# Redesigning an antibody Fv against an Nmd3 N-terminal domain-containing protein

The target is an Nmd3 N-terminal domain-containing protein from Candidatus Spechtbacteria.

Target sequence: MENGIPSQPPRGNFGDFPQPKKDEQEFGPAKKDIIMCPACSAVYFEKSWHHYLEEYKYLNSEKDIRFELCPADEMKKKGLFEGQVTIENIPRGKGKEILNQIQNIGERAYKRDVLDRILDFHYLGDKIEVKTSENQLAISIAKEVSHAHKGSDMEVKFSEEEDVTRVRVWWTE

Starting Fv, with VH and VL each numbered sequentially: VH: EVQLQQSGPELVKPGASVKISCKASGYTSTYSYINWVKQSHGKNLEWIGLIRLDYGSTRYNQKFKGKATLTVDKSSRTAYMELLSLTSEDSAVYYCARIGFFQTYFDVWGAGTTVTVSS VL: DIQMTQTTSSLSASLGDRVTISCRASQDVDFLLHWYQQKPDGTVNLLIFYTDKLQSGVPSRFSGSGSGTDYSLTISNLEQEDIATYFCQQSWSAPRTFGGGTKLEIK

Modelled complex:
């Protein structure tokens, strides 16, 4: 699973979905609707968003599917994020380990919660910049990187105007 | 499979502007940076800058600030590069290339767009 | 800017040969060194990323090595389809920079 994005997007043209038949209309009121995110295939039912799983196909046989962006993809459409991590002045020889560490943290977060993900990642030389849907993921990335690598400093700032948590991890050498 | 489709060749006069495109296709709801690379005289490759397809955020090689402007049409997954105030030194093949999520290298390249500036 | 130097601009070899293409950076680029193949028709493909990682679909006769400022691409058992120009590229520092290329020909 690369970058926490589902491997199977929704099928393309939405005209491929079946329409209700007359007999189906006679079986009583429709069951609770299922909402699917057209960008990441997350499924909303029972008051929460979940990963798309193969067993969810049979839920569709008796329910209408509606398409709405999940909260995380809505943030992305608007260019918003709750957390930002800037990892600066990375010592040579540390970059590969930190890169792998961030990927693993992001994968674990996304597996636990389809809405908890890395939205943006940029790595150039001694600097990594990460944007997250949840401010706690940004703090967790920074804490785990700082904990695993001696000599780093960490600073957390909350911007009330932007409603964003910004975390820095850096080395002074 | 991700593919990058670039617009066709351009022949333009000095002092004019040109806008070329790079359309991403395939199962790439993935968050990608589209980079632009200039190849002069069939040899020298120069990185121009990048744009993120879903946000539209940009980063430029300082050498090309004021020369190149990067934009994106998010709905069509198409990146654009506009070159301003063209001179003969801008005649080149321009590639778009992708950096995928968690990557720093160009894993997919377009076929290139030839821009010829003639007086 | 970090200058990337490929001192050999053109190289001739026979089918089946082992060929090594060198790339030198003006500064330590750590592991952030990549290799691309540009075919005669202008098609560009990634071969090696992060110094020594082989891109999916690239034959195992391609390999990369190096550290610090000195890197190399090795092609074992040279084949006709390997006629191309090979570029190294660093992603340690902005702007990203490329070597001047090494054109490989089969004699």
């Amino acid at each position: 699973m690369e970058n926490g994005i589902p491997s199977q997007p929704p099928r393309g043209n939405f005209g491929d979905f079946p329409q209700p038949k007359k007999d189906e209309q006679e079986f009583g009121p429709a069951k609770k609707d299922i909402i699917m995110c057209p960008a990441c295939s997350a499924v909303y039912f029972e008051k929460s968003w979940h990963h798309y799983l193969e067993e969810y196909k049979y839920l569709n046989s008796e329910k209408d599917i509606r398409f709405e962006l999940c909260p995380a993809d809505e943030m992305k459409k608007k260019g918003l994020f709750e957390g930002q991590v800037t990892i600066e002045n990375i010592p040579r020889g540390k970059g590969k380990e930190i890169l792998n560490q961030i990927q693993n943290i992001g994968e674990r977060a996304y597996k636990r919660d389809v809405l908890d993900r890395i939205l943006d990642f940029h790595y150039l030389g001694d600097k990594i910049e990460v944007k997250t849907s949840e401010n706690q993921l940004a703090i967790s990335i920074a804490k785990e990187v700082s904990h695993a690598h001696k000599g780093s400093d960490m600073e957390v700032k909350f911007s009330e105007e932007e409603d964003v948590t910004r975390v820095r991890v850096w080395w002074t050498e | 499979e991700v593919q990058l489709q670039q617009s066709g060749p351009e022949l333009v006069k000095p002092g004019a502007s040109v806008k070329i495109s790079c359309k991403a296709s395939g199962y790439t709801s993935t968050y990608s940076y589209i980079n632009w690379v200039k190849q002069s005289h069939g040899k020298n490759l120069e990185w121009i800058g990048l744009i993120r397809l879903d946000y539209g955020s940009t980063r430029y090689n300082q050498k090309f600030k004021g020369k190149a402007t990067l934009t994106v049409d998010k709905s069509s997954r198409t990146a654009y590069m506009e070159l301003l105030s063209l001179t003969s030194e801008d005649s080149a093949v321009y590639y778009c290339a992708r950096i995928g999520f968690f990557q720093t290298y160009f894993d997919v390249w377009g076929a290139g767009t030839t821009v010829t500036v003639s007086s | 800017d970090i200058q990337m130097t490929q001192t050999t601009s053109s190289l001739s070899a026979s089918l089946g040969d082992r060929v090594t293409i060198s790339c030198r950076a003006s500064q330590d680029v750590d592991f952030l060194l990549h290799w691309y193949q540009q075919k005669p028709d202008g098609t560009v493909n990634l071969l090696i990323f992060y110094t020594d990682k082989l891109q999916s679909g690239v034959p195992s006769r391609f390999s990369g090595s190096g550290s610090g400022t000195d890197y190399s691409l090795t092609i074992s058992n040279l084949e006709q389809e390997d006629i191309a120009t090979y570029f190294c590229q660093q992603s340690w520092s902005a702007p990203r920079t490329f070597g001047g290329g090494t054109k490989l020909e089969i004699k």

All structures and effects on binding below come from a structure prediction model, so they are plausible estimates rather than measurements.

## Design 1: VH Y55F and VL Y50R

With VH Y55F and VL Y50R, predicted affinity is lower than for the starting Fv, our first template. There, VH Y55 in CDR-H2 rests against target K76 and G79, and VL Y50 in CDR-L2 covers target L99. The variant has no reliable pose. A charged arginine may suit that leucine poorly, but the two changes cannot be separated.

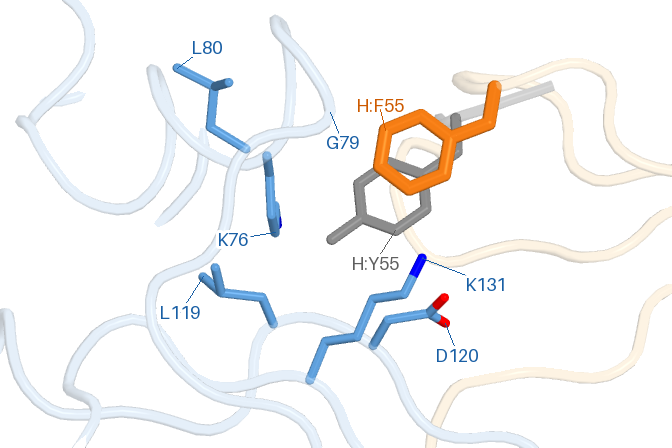
VH Y55F near target K76 and G79, with the old side chain gray, the new one orange and target residues blue. Here and below, any dashes link polar atoms that lie close in one sampled model; the text counts only contacts that most of the models share.

## Design 2: VH Y55R and VL A94P

Pairing VH Y55R with VL A94P is inferior by the score, and the model cannot place the Fv with confidence. Arginine would bring positive charge near target K76. Proline could distort CDR-L3, where VL A94 only grazes target L124. Either might be responsible.

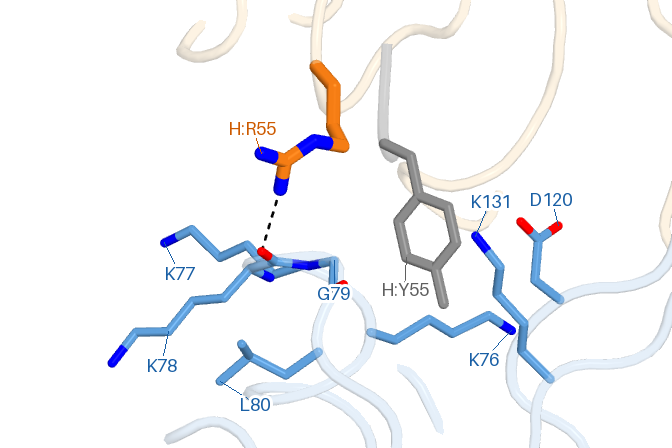
VH Y55R beside target K76, K77 and G79.

## Design 3: VH F102L

VH F102L alone gives much higher predicted affinity, and this design becomes the template. The CDR-H3 leucine keeps the phenylalanine's contacts with target Q103, I118 and F121 while giving up N3, so the smaller side chain probably fits this largely hydrophobic patch better. CDR-H1 also adjusts: VH S29 reaches target C40, and VH Y31 trades target D73 and K76 for L119 and D120.

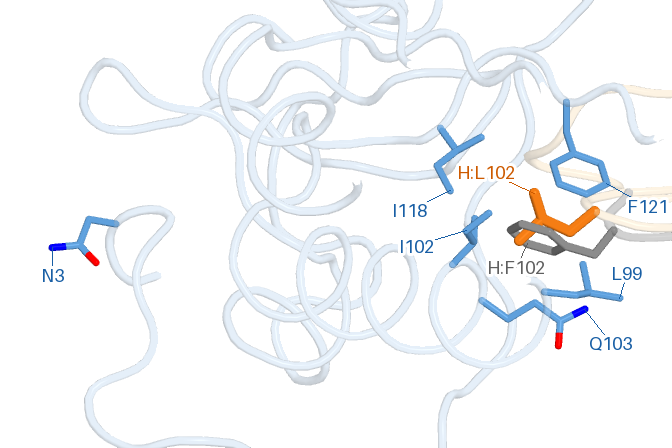
VH F102L among target N3, Q103, I118 and F121.

## Design 4: VL F31P and D52E

Predicted affinity is far lower with VL F31P and D52E. In the template, VL F31 of CDR-L1 lies across target G95, K96, L99 and Y123, while VL D52 forms a salt bridge with that same lysine. No dependable pose remains. Losing the broad ring is a plausible cause, though the longer glutamate could also upset the ion pair.

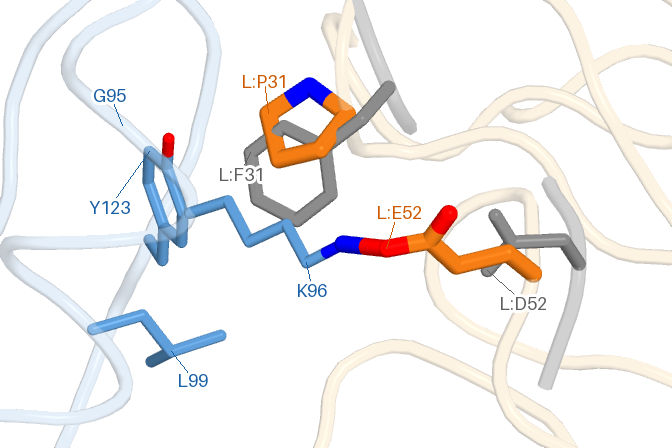
VL F31P and D52E with target G95, K96, L99 and Y123.

## Design 5: VH T28N

The single change VH T28N is inferior by the score. In CDR-H1, threonine just brushes target A39, whereas asparagine hydrogen-bonds to the backbone of target P6. Meanwhile VH Y31 regains target K76 and VH S29 loses target C40. These exchanges do not clearly explain the decline, but they show that a new hydrogen bond need not help.

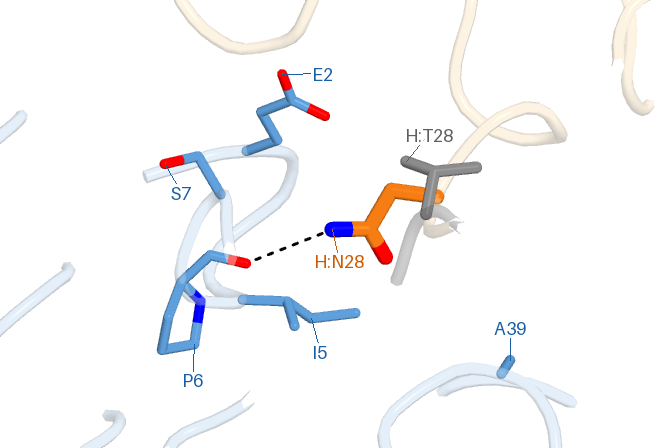
VH T28N near target P6 and A39.

## Design 6: VH I99T and L102F

Combining VH I99T with the reversion VH L102F makes predicted affinity much lower. Neither residue at VH 99 holds a target contact, and phenylalanine meets target Q103, I118 and F121 just as leucine does. However, the CDR-H1 contacts gained in design 3 disappear. This fits a preference for leucine, although threonine may also weaken the loop's internal support.

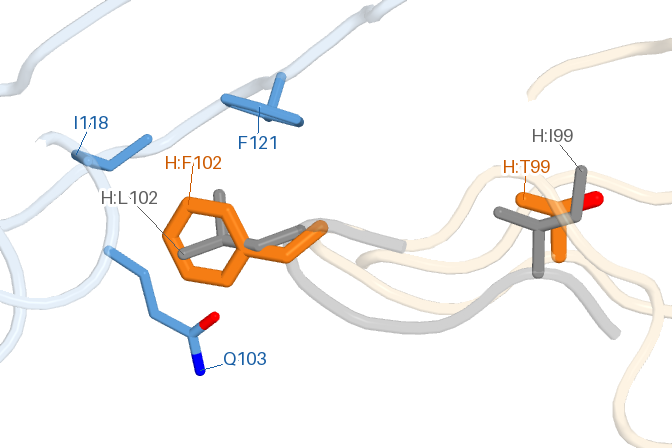
VH L102F and I99T with target Q103, I118 and F121.

## Design 7: VH R52Y and L102N, VL D30N and S93T

By the score, VH R52Y and L102N with VL D30N and S93T are far inferior, and no trustworthy pose emerges. The template's VH R52 pairs with target D120 and hydrogen-bonds to the target L119 backbone, while both VL positions make only glancing contact. A polar asparagine against target I118 and F121 is one reasonable suspect among the four changes.

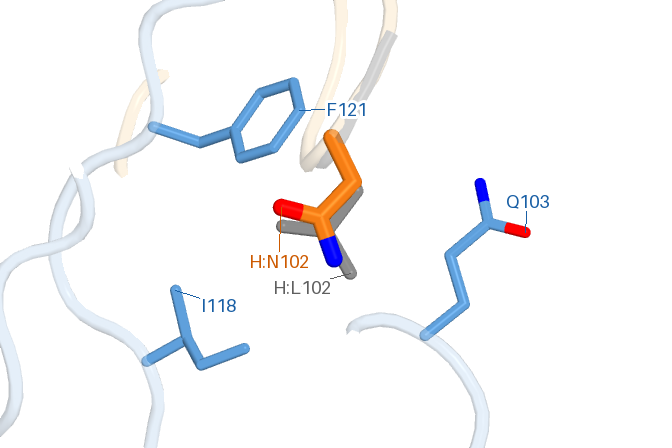
VH L102N overlaid on the template's pose, beside target Q103, I118 and F121.

## Design 8: VH R52E and VL L32S

VH R52E plus VL L32S leaves predicted affinity far lower and the binding mode uncertain. The first change reverses the charge that pairs with target D120. The second replaces a CDR-L1 leucine lying against target Y123 with a small polar group. Two different interactions are at stake, and this design cannot tell us which matters.

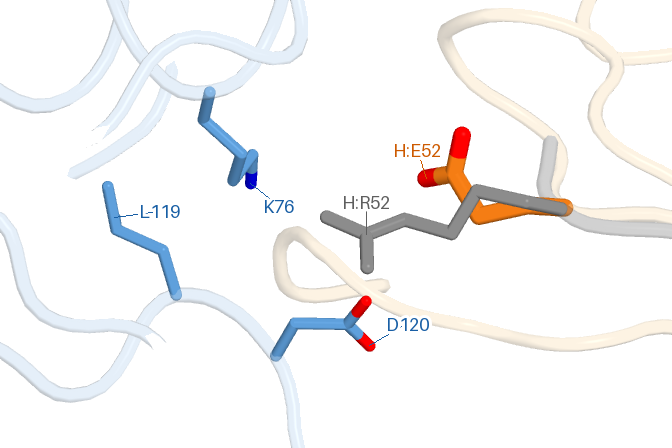
VH R52E overlaid on the template's pose, near target K76, L119 and D120.

## Design 9: VH R52D and Y55S, VL W92Y and A94L

Together, VH R52D and Y55S and VL W92Y and A94L are superior by the score, and all four join VH F102L in the template. VH 52 switches salt-bridge partners from target D120 to K76, so either charge can find a partner here. VH S55 gives up the tyrosine's contacts with target G79 and D120.

In CDR-L3, VL Y92 no longer covers target R92 and D126 but keeps the backbone-to-backbone hydrogen bond with G125. VL L94 offers target L124 a larger nonpolar surface than alanine does. No single change can be credited with the gain.

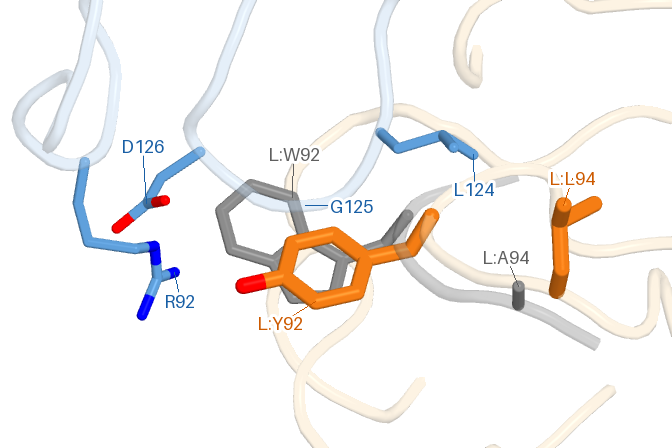
VL W92Y and A94L with target R92, L124, G125 and D126.

## Design 10: VH G26R

Predicted affinity is essentially unchanged by VH G26R, so the template stays. Neither glycine nor arginine at this CDR-H1 position steadily engages the target. Further along the loop, VH Y31 gains hydrogen bonds to target D73 and R117 and contact with L119, without evident benefit.

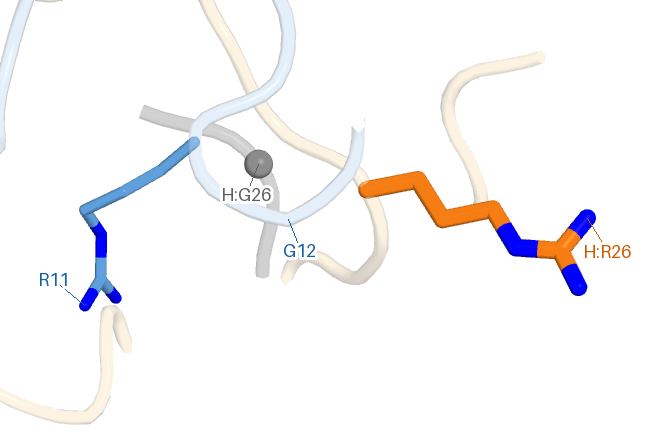
VH G26R with target R11 and G12.

## Design 11: VL L32E

On its own, VL L32E is far inferior by the score. Leucine sits against the ring of target Y123, and with glutamate the model finds no convincing pose. Burying a carboxylate there would cost its hydration, so the position probably needs a nonpolar side chain. That could also account for design 8, which puts serine here.

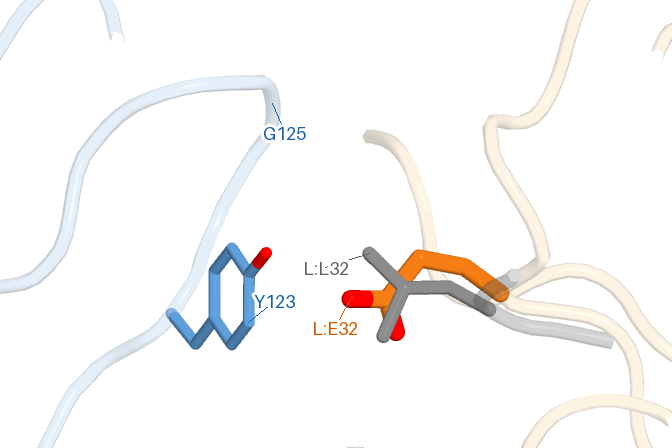
VL L32E overlaid on the template's pose, beside target Y123 and G125.

## Design 12: VH G26L and Y27N

VH G26L with Y27N scores about level with the template and is not carried forward. VH 26 still has no stable partner, and asparagine loses the tyrosine's contact with target A39. This end of CDR-H1 appears to contribute little.

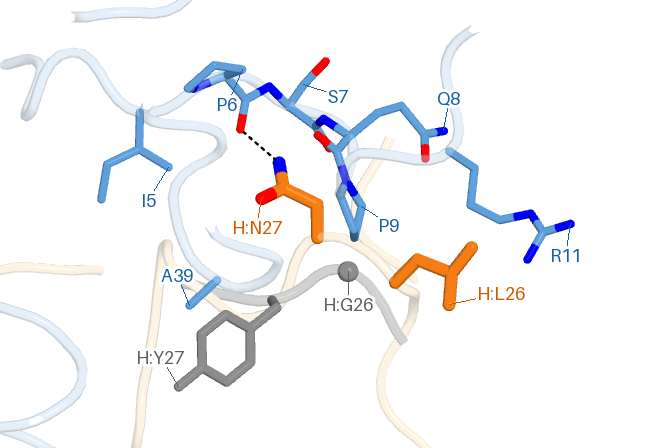
VH Y27N and G26L near target P9, R11 and A39.

## Design 13: VH Y27H and L102D, VL D52T and L94W

Much lower predicted affinity follows from VH Y27H and L102D with VL D52T and L94W, and the pose is unresolved. Aspartate would put charge against target I118 and F121, threonine cannot keep the salt bridge to target K96, and tryptophan may crowd target L124. Any could contribute, while design 12 makes VH 27 a less likely cause.

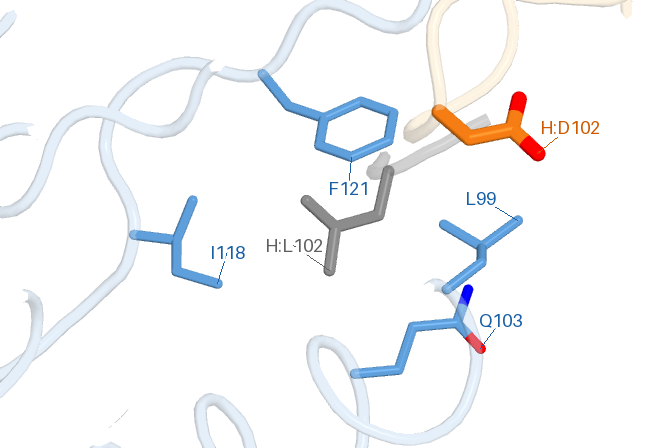
VH L102D overlaid on the template's pose, among target L99, Q103, I118 and F121.

## Design 14: VH D54L and VL K53D

With VH D54L and VL K53D, predicted affinity is higher, and both enter the template. VH L54 extends the aspartate's contact with target K76 to K77, plausibly using the lysines' hydrocarbon stems. VL D53 turns a lysine-against-lysine contact into a salt bridge with target K96.

The pose also shifts, and VH Y31 hydrogen-bonds to target D73 and R117, although those bonds bring no gain in design 10. Both changes make chemical sense, but their shares are unknown.

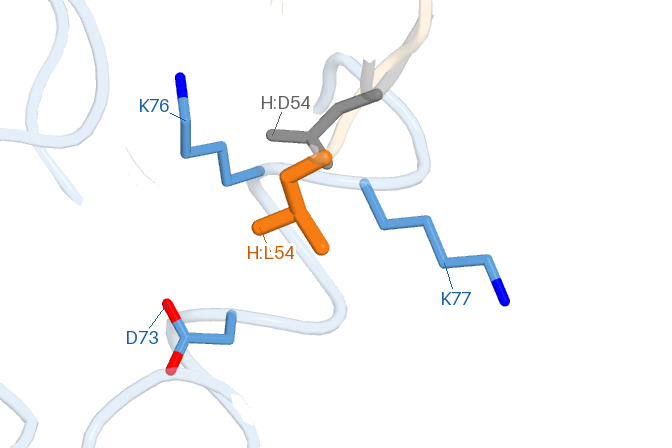
VH D54L beside target D73, K76 and K77.

## Design 15: VH T28N and Y31F

The score hardly moves with VH T28N and Y31F, and the template stands. VH 28 remains at the fringe, near target A39. Lacking the hydroxyl, VH F31 loses its hold on target D73 and R117, suggesting that those bonds are dispensable. Compensation is also possible, since VH L54 gains target L69 and VH D52 is no longer near the like-charged target D120.

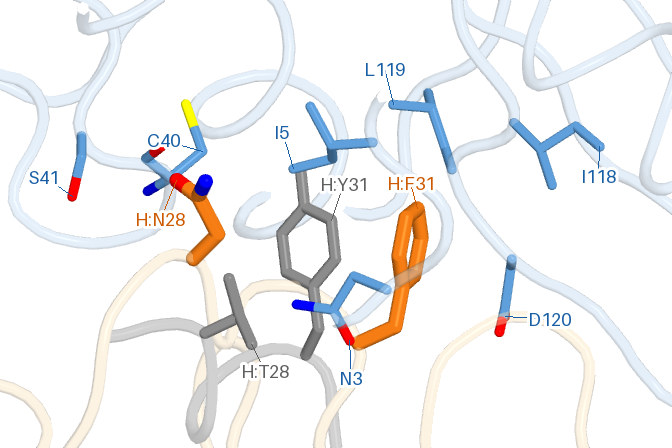
VH Y31F and T28N with target C40, I118, L119 and D120.

## Design 16: VH T28N and G100L

VH T28N with G100L gives about the same predicted affinity, and neither is kept. VH 28 loses its faint contact with target P10 and A39, and VH 100 in CDR-H3 has no lasting partner before or after. VH F101 gains target L119 as VH Y31 stops leaning on target R117. Extra bulk that misses the target seems to offer little.

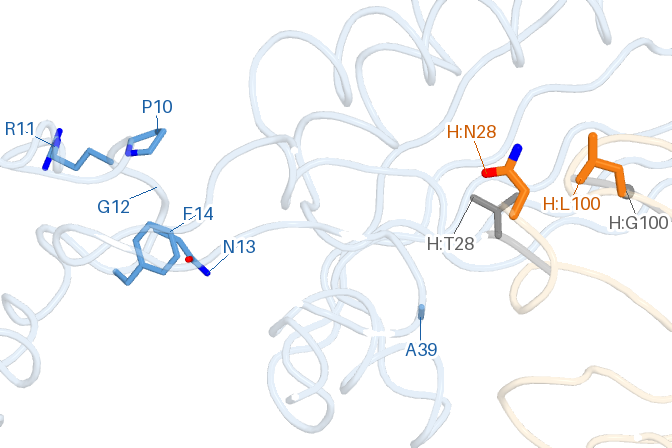
VH T28N and G100L with target P10, F14 and A39.

## Design 17: VL F31M

VL F31M makes predicted affinity far lower. Phenylalanine spans target G95, K96 and Y123, but methionine holds none of them steadily. The pose shifts, and VH F101 loses target I118. Hydrophobicity alone appears insufficient here: a flat, rigid ring probably matters, which also fits design 4.

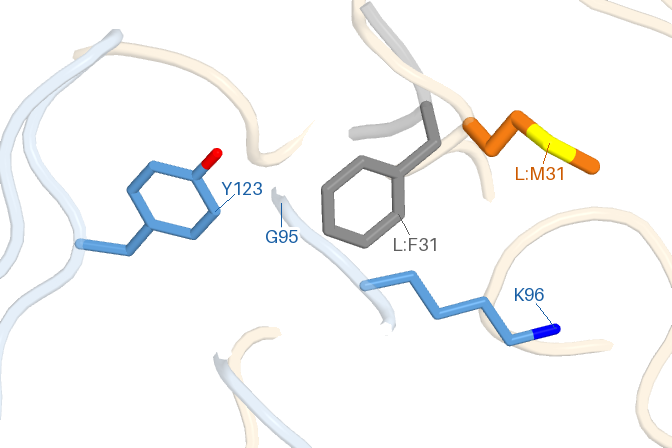
VL F31M with target G95, K96 and Y123.

## The resulting Fv

Design 14 is the best overall, with a confidently modelled interface and much higher predicted affinity than the start. It carries VH R52D, D54L, Y55S and F102L, and VL K53D, W92Y and A94L.

Final sequences: VH: EVQLQQSGPELVKPGASVKISCKASGYTSTYSYINWVKQSHGKNLEWIGLIDLLSGSTRYNQKFKGKATLTVDKSSRTAYMELLSLTSEDSAVYYCARIGFLQTYFDVWGAGTTVTVSS VL: DIQMTQTTSSLSASLGDRVTISCRASQDVDFLLHWYQQKPDGTVNLLIFYTDDLQSGVPSRFSGSGSGTDYSLTISNLEQEDIATYFCQQSYSLPRTFGGGTKLEIK

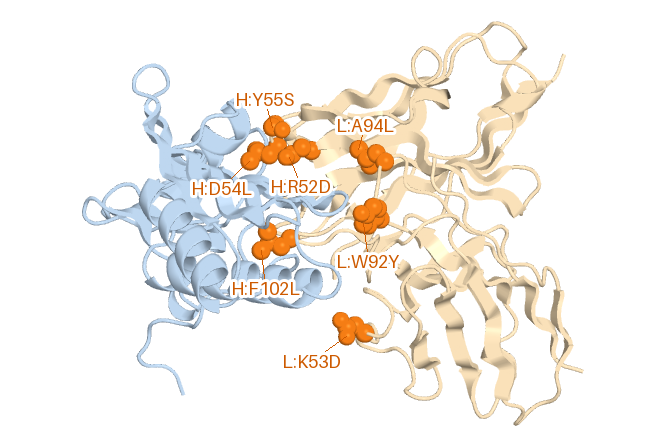
The final complex, with the target pale blue, the binder pale orange and side chains that differ from the start as orange spheres.

## What this target wants from a binder

The predictions favor well-fitted nonpolar side chains against target I118, F121 and Y123. Single changes give the clearest evidence: leucine over phenylalanine at VH 102, an aromatic ring over methionine at VL 31, and leucine over glutamate at VL 32. VH F101 and T104 also cover this surface.

Around it, they favor acidic partners for the target's lysines, with VH D52 at K76 and VL D52 and D53 at K96. VH L54 lies along target K76 and K77, VL L94 meets target L124, and VL Y92 keeps a backbone hydrogen bond to target G125. These preferences are less certain because they come from combined changes.

The predictions argue against polar or charged residues at VH 102 and VL 32, and against removing the ring at VL 31. None of the designs with changes in CDR-H1 raises predicted affinity, even when it adds hydrogen bonds.